The binder covered a largely nonpolar surface on a prephenate/arogenate dehydrogenase domain-containing protein from Streptomyces. An alanine-rich helix ran through the site, with strands and loops on one side and another helix on the other.

Target sequence: MRTALVIGTGLVGTSAALALAGRGIHVHLVDHDPESARTAAALGAGTDEPPEGRVDLAVVAVPPAHTATVLAAAMRAGAARGYLDVASVKGGPRRELEALGVDLTPYIGTHPMAGKERSGPLAATADLFEGRPWVLTPTRDTDTEVLNLALELVALCRAVPWSWTPTPTTGPSPSSPTPRS

Starting binder, a 70-residue miniprotein: SLTYLEQLYLIVMNIPEVEDIAEDVVEEAAEKGWTEEEGTEEFQKRMNDFFGVEITEEIAEPIFLLFYNN

A model of the two together, with the target as the first chain:
């Protein structure tokens, strides 16, 4: 991964961007509040200027109410090689997007388990996720490229990857190793 | 005309308004008996009017359908 687009510069989005930027990833930041994106850039999380073309990974870190809309727009725009959100609990936006016939092979649902109660870029820290679970929800159709990009994001944030399967007998596995097959 | 990435930026920077427009068109479509295609065309037209530039159907359609099918 060399380039990323972080959509949403709240606590989670800016913290992920700080971790990526600290590892030399070129991060582009956007928020519906342009001052929020500007503040995140000033903290060193990336640039608030648009990318000139397709990035490697789009990280959708907007509030849950907007996640499906942003994913639908970003994927149809071809903004990235892979897409993930950070609000996927119990299916998240996937069912809505599947119903529309959107190709979800470059998409993976995720959910970091961060413990802070504050929001916005000023609460953000590059170590927010360190040692904490980050849930990944791949499906049978999930592209290996986006799974590998998500695992790289989790590693760069120094989090612990957990996987949830679609079967009814499984839940989060707190001791699961990184799935690298 | 704008690239798809530039259109994405406009949408993200105005996400509440874009969603309000989609909801308004869904309500009007139900009132007037519009088809999905007619609703998509009207949504795209209002997006174009709001932004003052073309938002292509490829970007507009899935946004509208999220609200139309809910």
């Amino acid at each position: 991964m060399r380039t990323a687009l972080v959509i949403g510069t709240g606590l989670v989005g800016t913290s992920a961007a700080l971790a990526l930027a600290g590892r030399g990833i070129h991060v582009h930041l956007v928020d519906h509040d342009p001052e929020s994106a500007r503040t995140a850039a000033a903290l060193g999380a990336g640039t608030d200027e648009p990318p000139e073309g397709r990035v490697d990974l789009a990280v959708v870190a907007v509030p849950p109410a907007h996640t499906a809309t942003v994913l639908a727009a970003a994927m149809r725009a071809g903004a990235a090689r892979g897409y993930l959100d950070v609000a996927s609990v119990k299916g998240g936006p996937r069912r809505e997007l599947e119903a529309l016939g959107v190709d979800l092979t470059p998409y993976i649902g995720t959910h970091p388990m961060a413990g802070k109660e504050r929001s916005g870029p000023l609460a953000a820290t590059a170590d927010l996720f360190e040692g904490r679970p980050w849930v990944l929800t791949p499906t049978r159709d999930t592209d290996t490229e986006v799974l590998n990009l998500a695992l790289e994001l989790v590693a760069l944030c120094r989090a612990v990857p957990w996987s949830w399967t679609p079967t009814p007998t499984t839940g989060p596995s707190p001791s699961s190793p990184t799935p690298r097959s | 005309s704008l690239t798809y990435l530039e259109q994405l930026y406009l949408i993200v920077m105005n996400i509440p308004e874009v969603e309000d427009i989609a909801e308004d068109v869904v309500e009007e479509a139900a009132e007037k008996g519009w088809t999905e295609e007619e609703g998509t065309e009207e949504f795209q037209k209002r997006m174009n009017d709001f932004f003052g530039v073309e938002i292509t159907e490829e970007i507009a359609e899935p946004i509208f359908l999220l609200f139309y099918n809910n």

All structures and binding outcomes described here were computed, and none was measured.

The binder's first helix lay across target Ile7, Val30 and Ala73, while its third ran past target Thr69, Arg76 and Leu100. Each variant was made from, and compared with, the best design up to that point, called the parent.

## Variant 1: positions 15 and 58

With Ile15 to Ser and Glu58 to Gly, predicted affinity sank far below the parent's. Binder Ile15 had rested against target His66, Thr69 and Val70, whereas Glu58 only grazed target Arg76. The variant could not be placed reliably. Small, polar serine probably left a hydrophobic patch uncovered, although glycine may also have loosened the third helix.

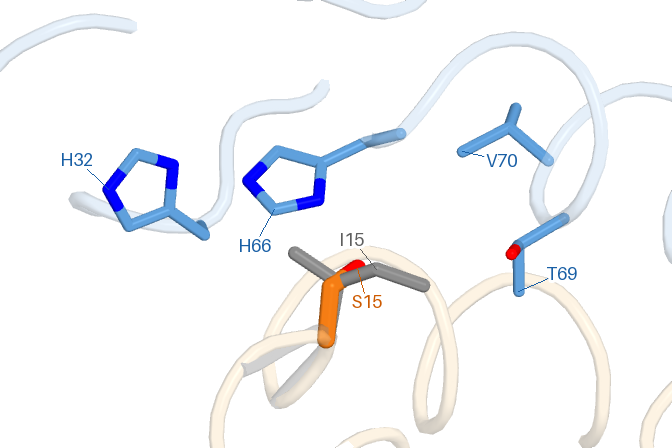
Ile15 to Ser overlaid on the parent's pose near target His66, Thr69 and Val70, with the old side chain gray, the new one orange and target residues blue. Here and below, any dashes link polar atoms that lie close in one sampled model; the description keeps to bonds found in a majority of the models.

## Variant 2: positions 9 and 13

Upon substitution of Tyr9 to Phe and Met13 to Gln, the modelled complex formed more readily. Binder Phe9 kept tyrosine's contacts with target Leu5, Val30, Pro50 and Pro51. Gln13 gave up methionine's contact with target Pro34 and brushed Val30, Asp31 and His32, while binder Ile63 gained target Ala73. Shedding a hydroxyl beside nonpolar residues may have helped, but the substitutions' effects could not be separated. This variant became the parent.

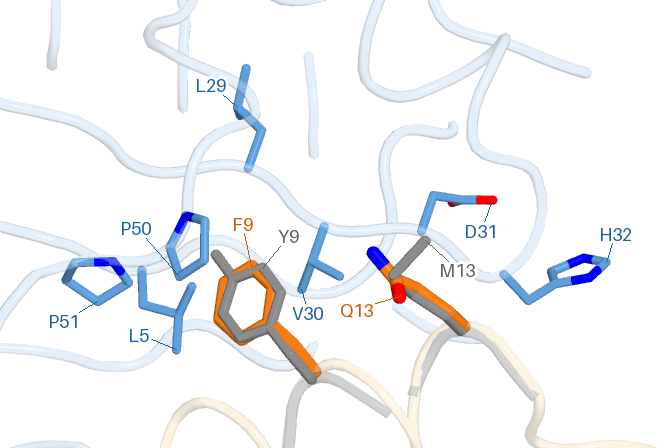
Tyr9 to Phe and Met13 to Gln beside target Leu5, Val30, His32, Pro50 and Pro51.

## Variant 3: positions 12 and 58

Val12 to Lys with Glu58 to Asp strongly disfavored predicted binding. Binder Val12 had nestled against target Ile7, Val30 and Asp31, and no dependable binding mode emerged for the variant. Forcing a long, charged lysine into that mostly hydrophobic spot seemed a likelier cause than shortening the peripheral Glu58.

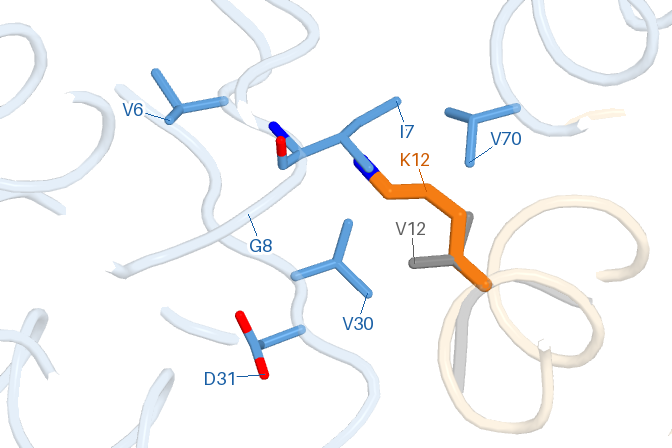
Val12 to Lys overlaid on the parent's pose, with target Ile7, Val30 and Asp31.

## Variant 4: positions 66 and 70

The variant carrying Leu66 to Gln and Asn70 to Gln fell far short of the parent in computed affinity. Binder Leu66 had bridged two target helices, meeting Ala68 and Thr69 on one and Glu96 and Leu100 on the other; Asn70 only skimmed Glu96. The variant's position was uncertain, plausibly because a polar amide replaced leucine poorly in that crevice.

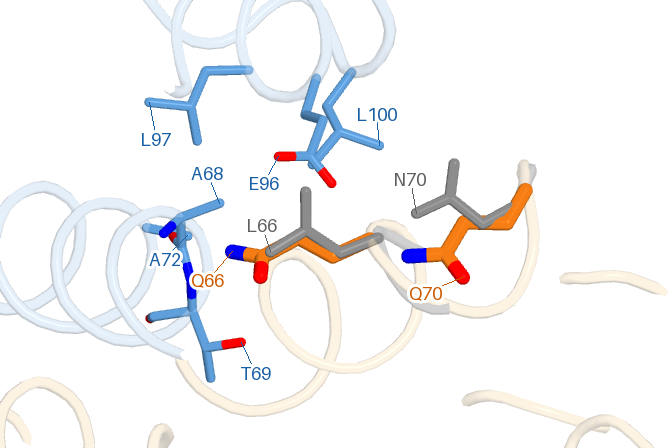
Leu66 to Gln and Asn70 to Gln overlaid on the parent's pose, with target Ala68, Thr69, Glu96 and Leu100.

## Variant 5: positions 4 and 62

After Tyr4 to Lys and Pro62 to Gly, the complex was predicted to form more readily. Binder Lys4 lay against target Ala77, as tyrosine had. Pro62 had leaned on target Arg76, whereas Gly62 lightly touched Ala72, Arg76 and Leu100. Binder Glu6 gained target Pro50 and Phe9 gained Leu29 and Glu49, while binder Leu65 drew back from target Leu100. Removing the rings may have let the helices settle differently. Both substitutions passed into the new parent.

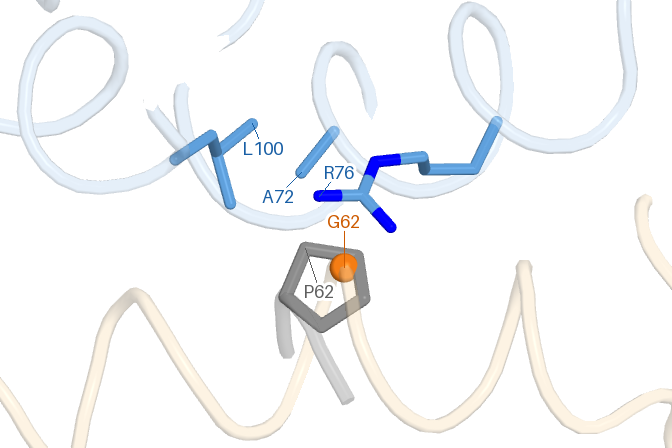
Pro62 to Gly near target Ala72, Arg76 and Leu100.

## Variant 6: positions 4 and 8

Lys4 to Trp together with Leu8 to Phe weighed heavily against modelled binding. Binder Lys4 had met target Ala77, and Leu8 had covered Ala73 and Ala74. Alanines let a partner helix approach closely, so larger rings may have prevented that approach, though no trustworthy structure was obtained to show it.

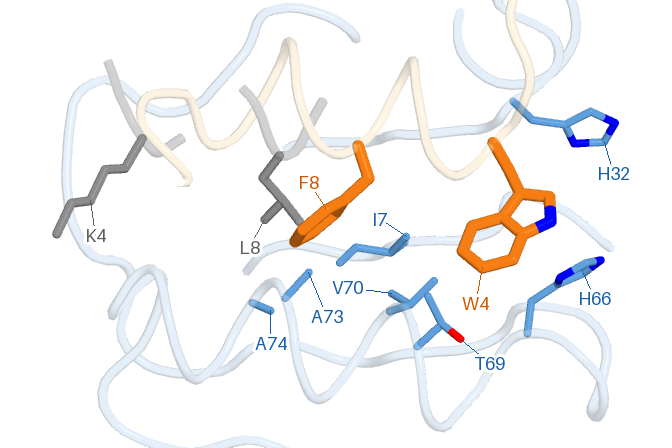
Leu8 to Phe and Lys4 to Trp, with target Ile7, Val70, Ala73 and Ala74.

## Variant 7: positions 65 and 66

Expected affinity dropped far below the parent's with Leu65 to Phe and Leu66 to Phe. Binder Leu65 had been marginal, near target Arg76 and Leu100, while Leu66 occupied the crevice between the target helices. The variant found no convincing placement. Since both side chains stayed hydrophobic, size or shape was the probable difficulty.

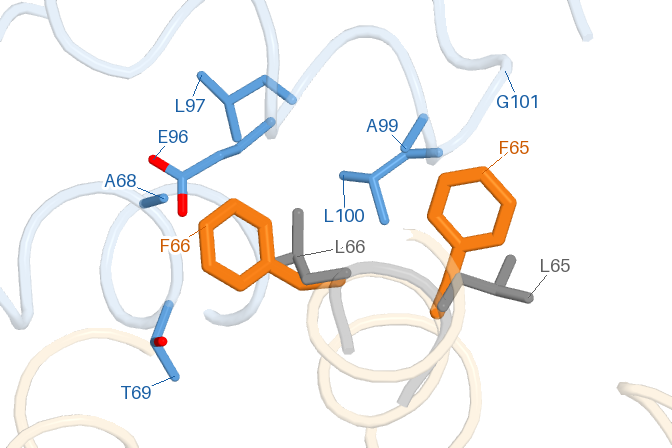
Leu65 to Phe and Leu66 to Phe overlaid on the parent's pose, with target Ala68, Thr69, Glu96 and Leu100.

## Variant 8: positions 9 and 13

Upon substitution of Phe9 to Glu and Gln13 to Glu, the modelled complex formed about as readily as before. Binder Glu9 only brushed target Val30, Asp48 and Pro50, losing the ring's broad coverage, and binder Glu6 and Leu66 lost target Pro50 and Leu100, respectively. However, Glu13 reached target Pro34, and binder Asn70 hydrogen-bonded to the backbone of target Glu96. These gains may have offset the losses. The parent was retained.

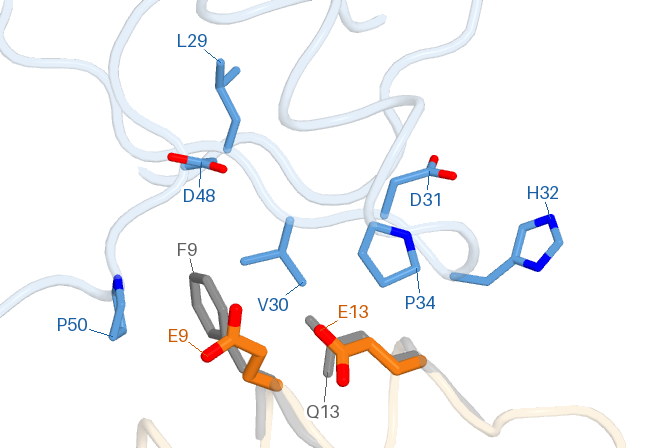
Phe9 to Glu and Gln13 to Glu near target Val30, Pro34, Asp48 and Pro50.

## Variant 9: positions 5 and 19

Combining Leu5 to Phe with Glu19 to Asp sharply disfavored predicted binding. Binder Leu5 had fitted against target Pro51, Gly53 and Ala79, and Glu19 had hydrogen-bonded to target His66 and Thr69. The variant's arrangement remained unresolved. Phenylalanine might have crowded the loops, or the shorter aspartate might have failed to reach its partners.

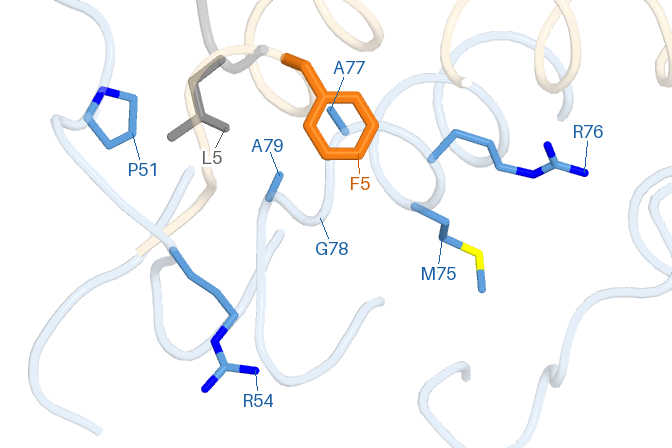
Leu5 to Phe overlaid on the parent's pose, with target Pro51, Arg54 and Ala79.

## Variant 10: positions 4 and 9

The Lys4 to Phe and Phe9 to Met variant had a far lower computed affinity than the parent. The binder shifted, and neither new residue kept a consistent hold on the target, giving up target Ala77 and the patch around Val30 and Pro50. Binder Leu66 also lost target Leu100. Why the binder moved was unclear, since an aromatic residue had occupied position 4 at the start.

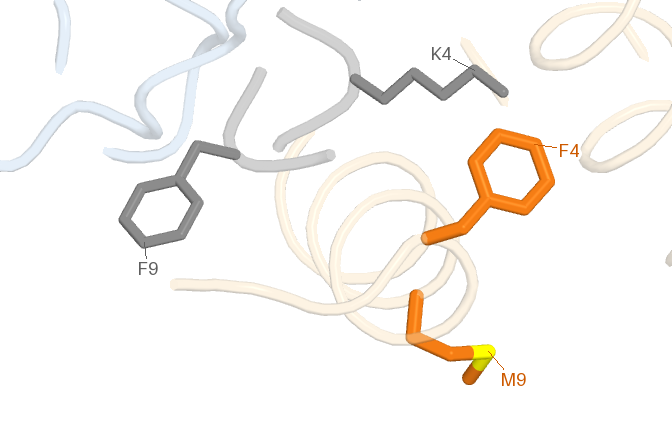
Phe9 to Met and Lys4 to Phe, with the parent overlaid on the new pose and no target residue close enough to draw.

## Variant 11: positions 9 and 67

With Phe9 to Tyr and Phe67 to Ile, the complex was predicted to form far less readily. Binder Tyr9 met target Val30, Pro50 and Pro51 and hydrogen-bonded to the backbone of Glu49, while Ile67 lost phenylalanine's faint contact with target Thr69. The binder moved, breaking Glu58's backbone hydrogen bond and Glu61's salt bridge to target Arg76. The new hydrogen bond apparently could not make up for that displacement.

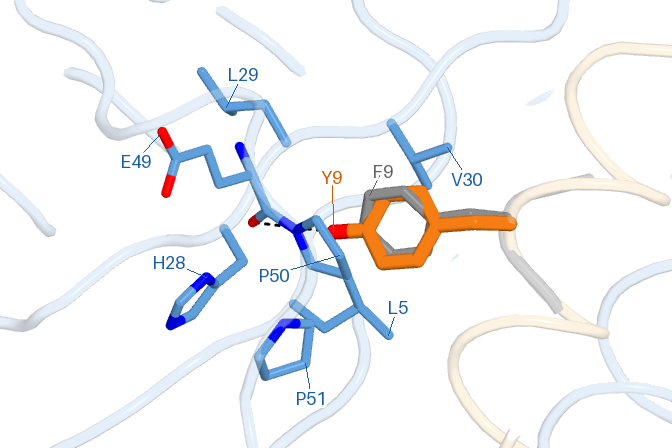
Phe9 to Tyr beside target Val30, Glu49, Pro50 and Pro51.

## Variant 12: positions 5 and 9

Leu5 to Met with Phe9 to Arg greatly weakened modelled binding and left no credible placement. Binder Leu5 and Phe9 had jointly covered the target loop around Pro50 and Pro51. Long, flexible replacements may have fitted it poorly; charge alone was an insufficient explanation, since a variant with Glu9 had held level.

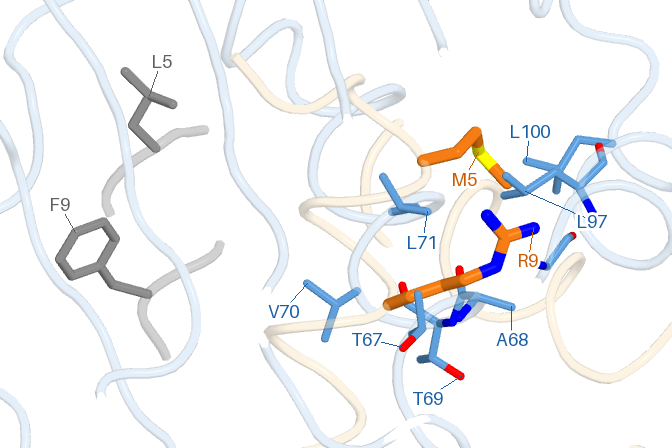
Phe9 to Arg and Leu5 to Met overlaid on the parent's pose, with target Thr69, Val70 and Leu97.

## Variant 13: positions 8 and 66

Predicted affinity sank far below the parent's after Leu8 to Tyr and Leu66 to Ile. The binder's leucines had covered target Ala73 and Ala74 and the crevice beside Leu100, respectively, and the variant could not be positioned with confidence. Tyrosine may have been too bulky, or isoleucine's branch near the backbone may have spoiled the fit.

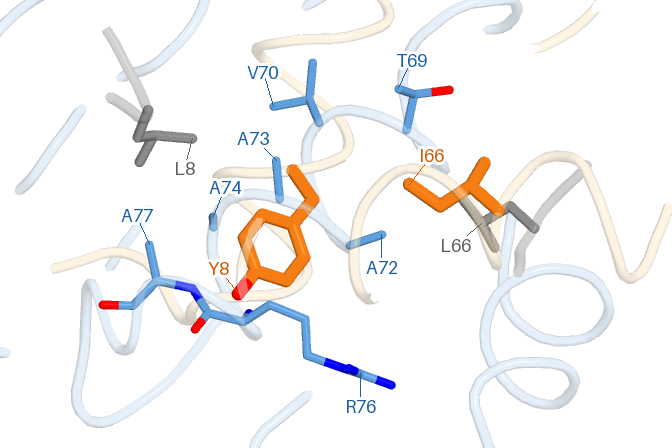
Leu8 to Tyr and Leu66 to Ile overlaid on the parent's pose, with target Thr69, Ala73 and Ala74.

## Variant 14: positions 5 and 9

Upon substitution of Leu5 to Ile and Phe9 to Ile, the computed complex formed about as readily as the parent's. Binder Ile5 preserved leucine's contacts with target Pro51, Gly53 and Ala79. Ile9 kept only target Val30 and Pro50, and binder Glu6 lost Pro50. Compact hydrocarbon side chains seemed sufficient here, but the parent stayed unchanged.

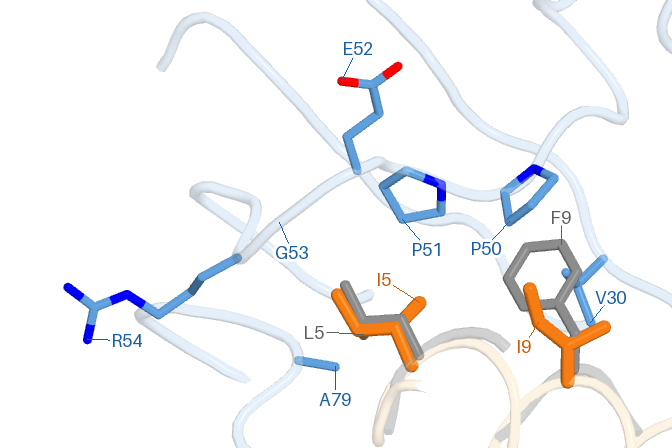
Phe9 to Ile and Leu5 to Ile against target Val30, Pro50, Pro51, Gly53 and Ala79.

## Variant 15: positions 9 and 66

Phe9 to Glu paired with Leu66 to Tyr strongly disfavored expected binding, and no reliable structure emerged. Binder Glu9 had been tolerated earlier, albeit alongside Glu13. Suspicion therefore fell on Tyr66, a large ring where leucine had fitted between target Thr69 and Leu100.

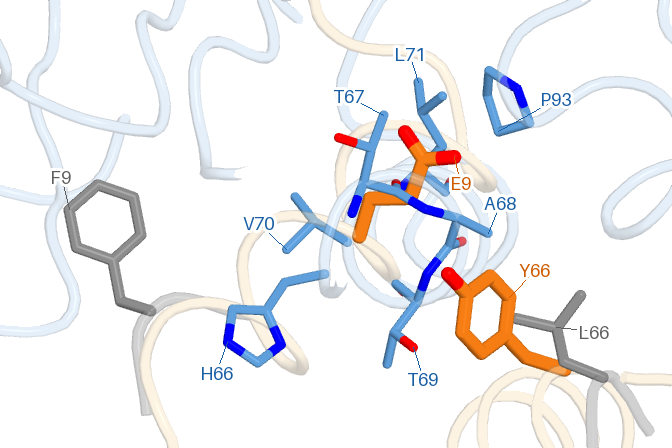
Phe9 to Glu and Leu66 to Tyr overlaid on the parent's pose, with target His66, Ala68 and Thr69.

## Variant 16: positions 16 and 56

The Pro16 to Gly and Thr56 to Ala variant rose above the parent in predicted affinity. Neither binder position contacted the target consistently, before or after. Binder Ile59 gained target Ala73, while Glu58 lay less closely against target Arg76. These contacts did not explain the gain, which may have come from relaxing the binder's backbone. This variant became the parent.

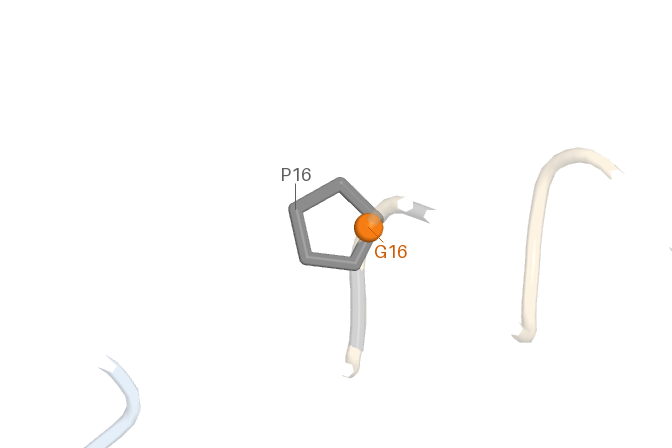
Pro16 to Gly, with no target residue close enough to draw.

## Variant 17: positions 8 and 66

After Leu8 to Asn and Leu66 to Arg, the modelled complex formed far less readily. Binder Asn8 hydrogen-bonded to the backbone of target Ala74 and touched Ala77 but left Ala73. Arg66 left target Ala68, hydrogen-bonded to Thr69 and the backbone of Ala65, and formed a salt bridge with Glu96. Binder Ile59 lost target Ala73, and Glu58 lost its bond to Arg76. The new polar bonds probably did not repay the cost of stripping water from these groups and losing the leucines' fit.

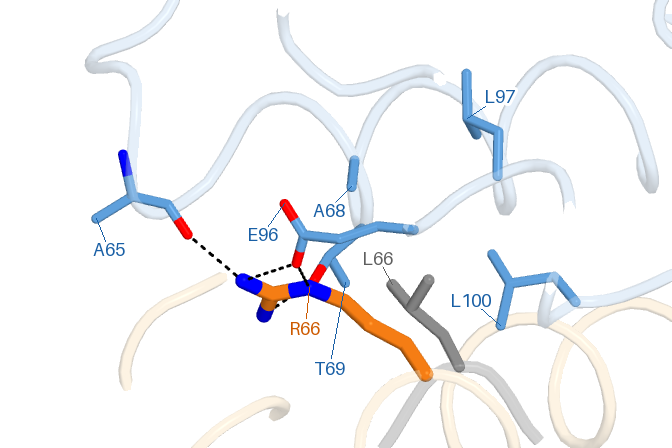
Leu66 to Arg among target Ala65, Thr69, Glu96 and Leu100.

## The final design and its interface

The best design was variant 16, predicted with a confident interface to bind far better than the start. It carried Tyr4 to Lys, Tyr9 to Phe, Met13 to Gln, Pro16 to Gly, Thr56 to Ala and Pro62 to Gly.

Final sequence: SLTKLEQLFLIVQNIGEVEDIAEDVVEEAAEKGWTEEEGTEEFQKRMNDFFGVEIAEEIAEGIFLLFYNN

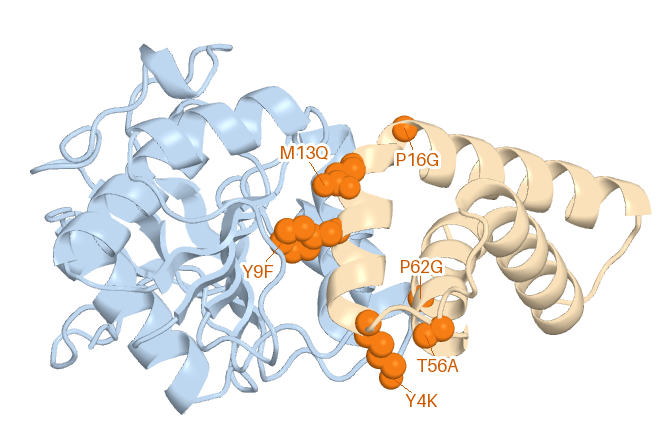
The final complex, with the target pale blue, the binder pale orange and the side chains changed from the start as orange spheres.

Because substitutions came in pairs, preferences at single positions remained inferences. The predictions favored an aliphatic core on the binder: Leu8 over target Ala73 and Ala74, Val12 against Ile7 and Val30, Ile15 against His66, Thr69 and Val70, and Leu66 between Thr69 and Leu100. Binder Ile59 and Ile63 also covered the central target helix. Around this core, the favored design kept binder Glu19 bonded to target His66 and Thr69, and binder Glu58 and Glu61 engaged with target Arg76.

Binder position 5 suited leucine or isoleucine, and position 4 did well with lysine. Phenylalanine gave the broadest coverage at position 9, although isoleucine and glutamate were each tolerated in one pairing. The predictions argued against aromatic rings at binder positions 5, 8 and 66, and against polar or charged residues in the aliphatic core, even when these made new hydrogen bonds.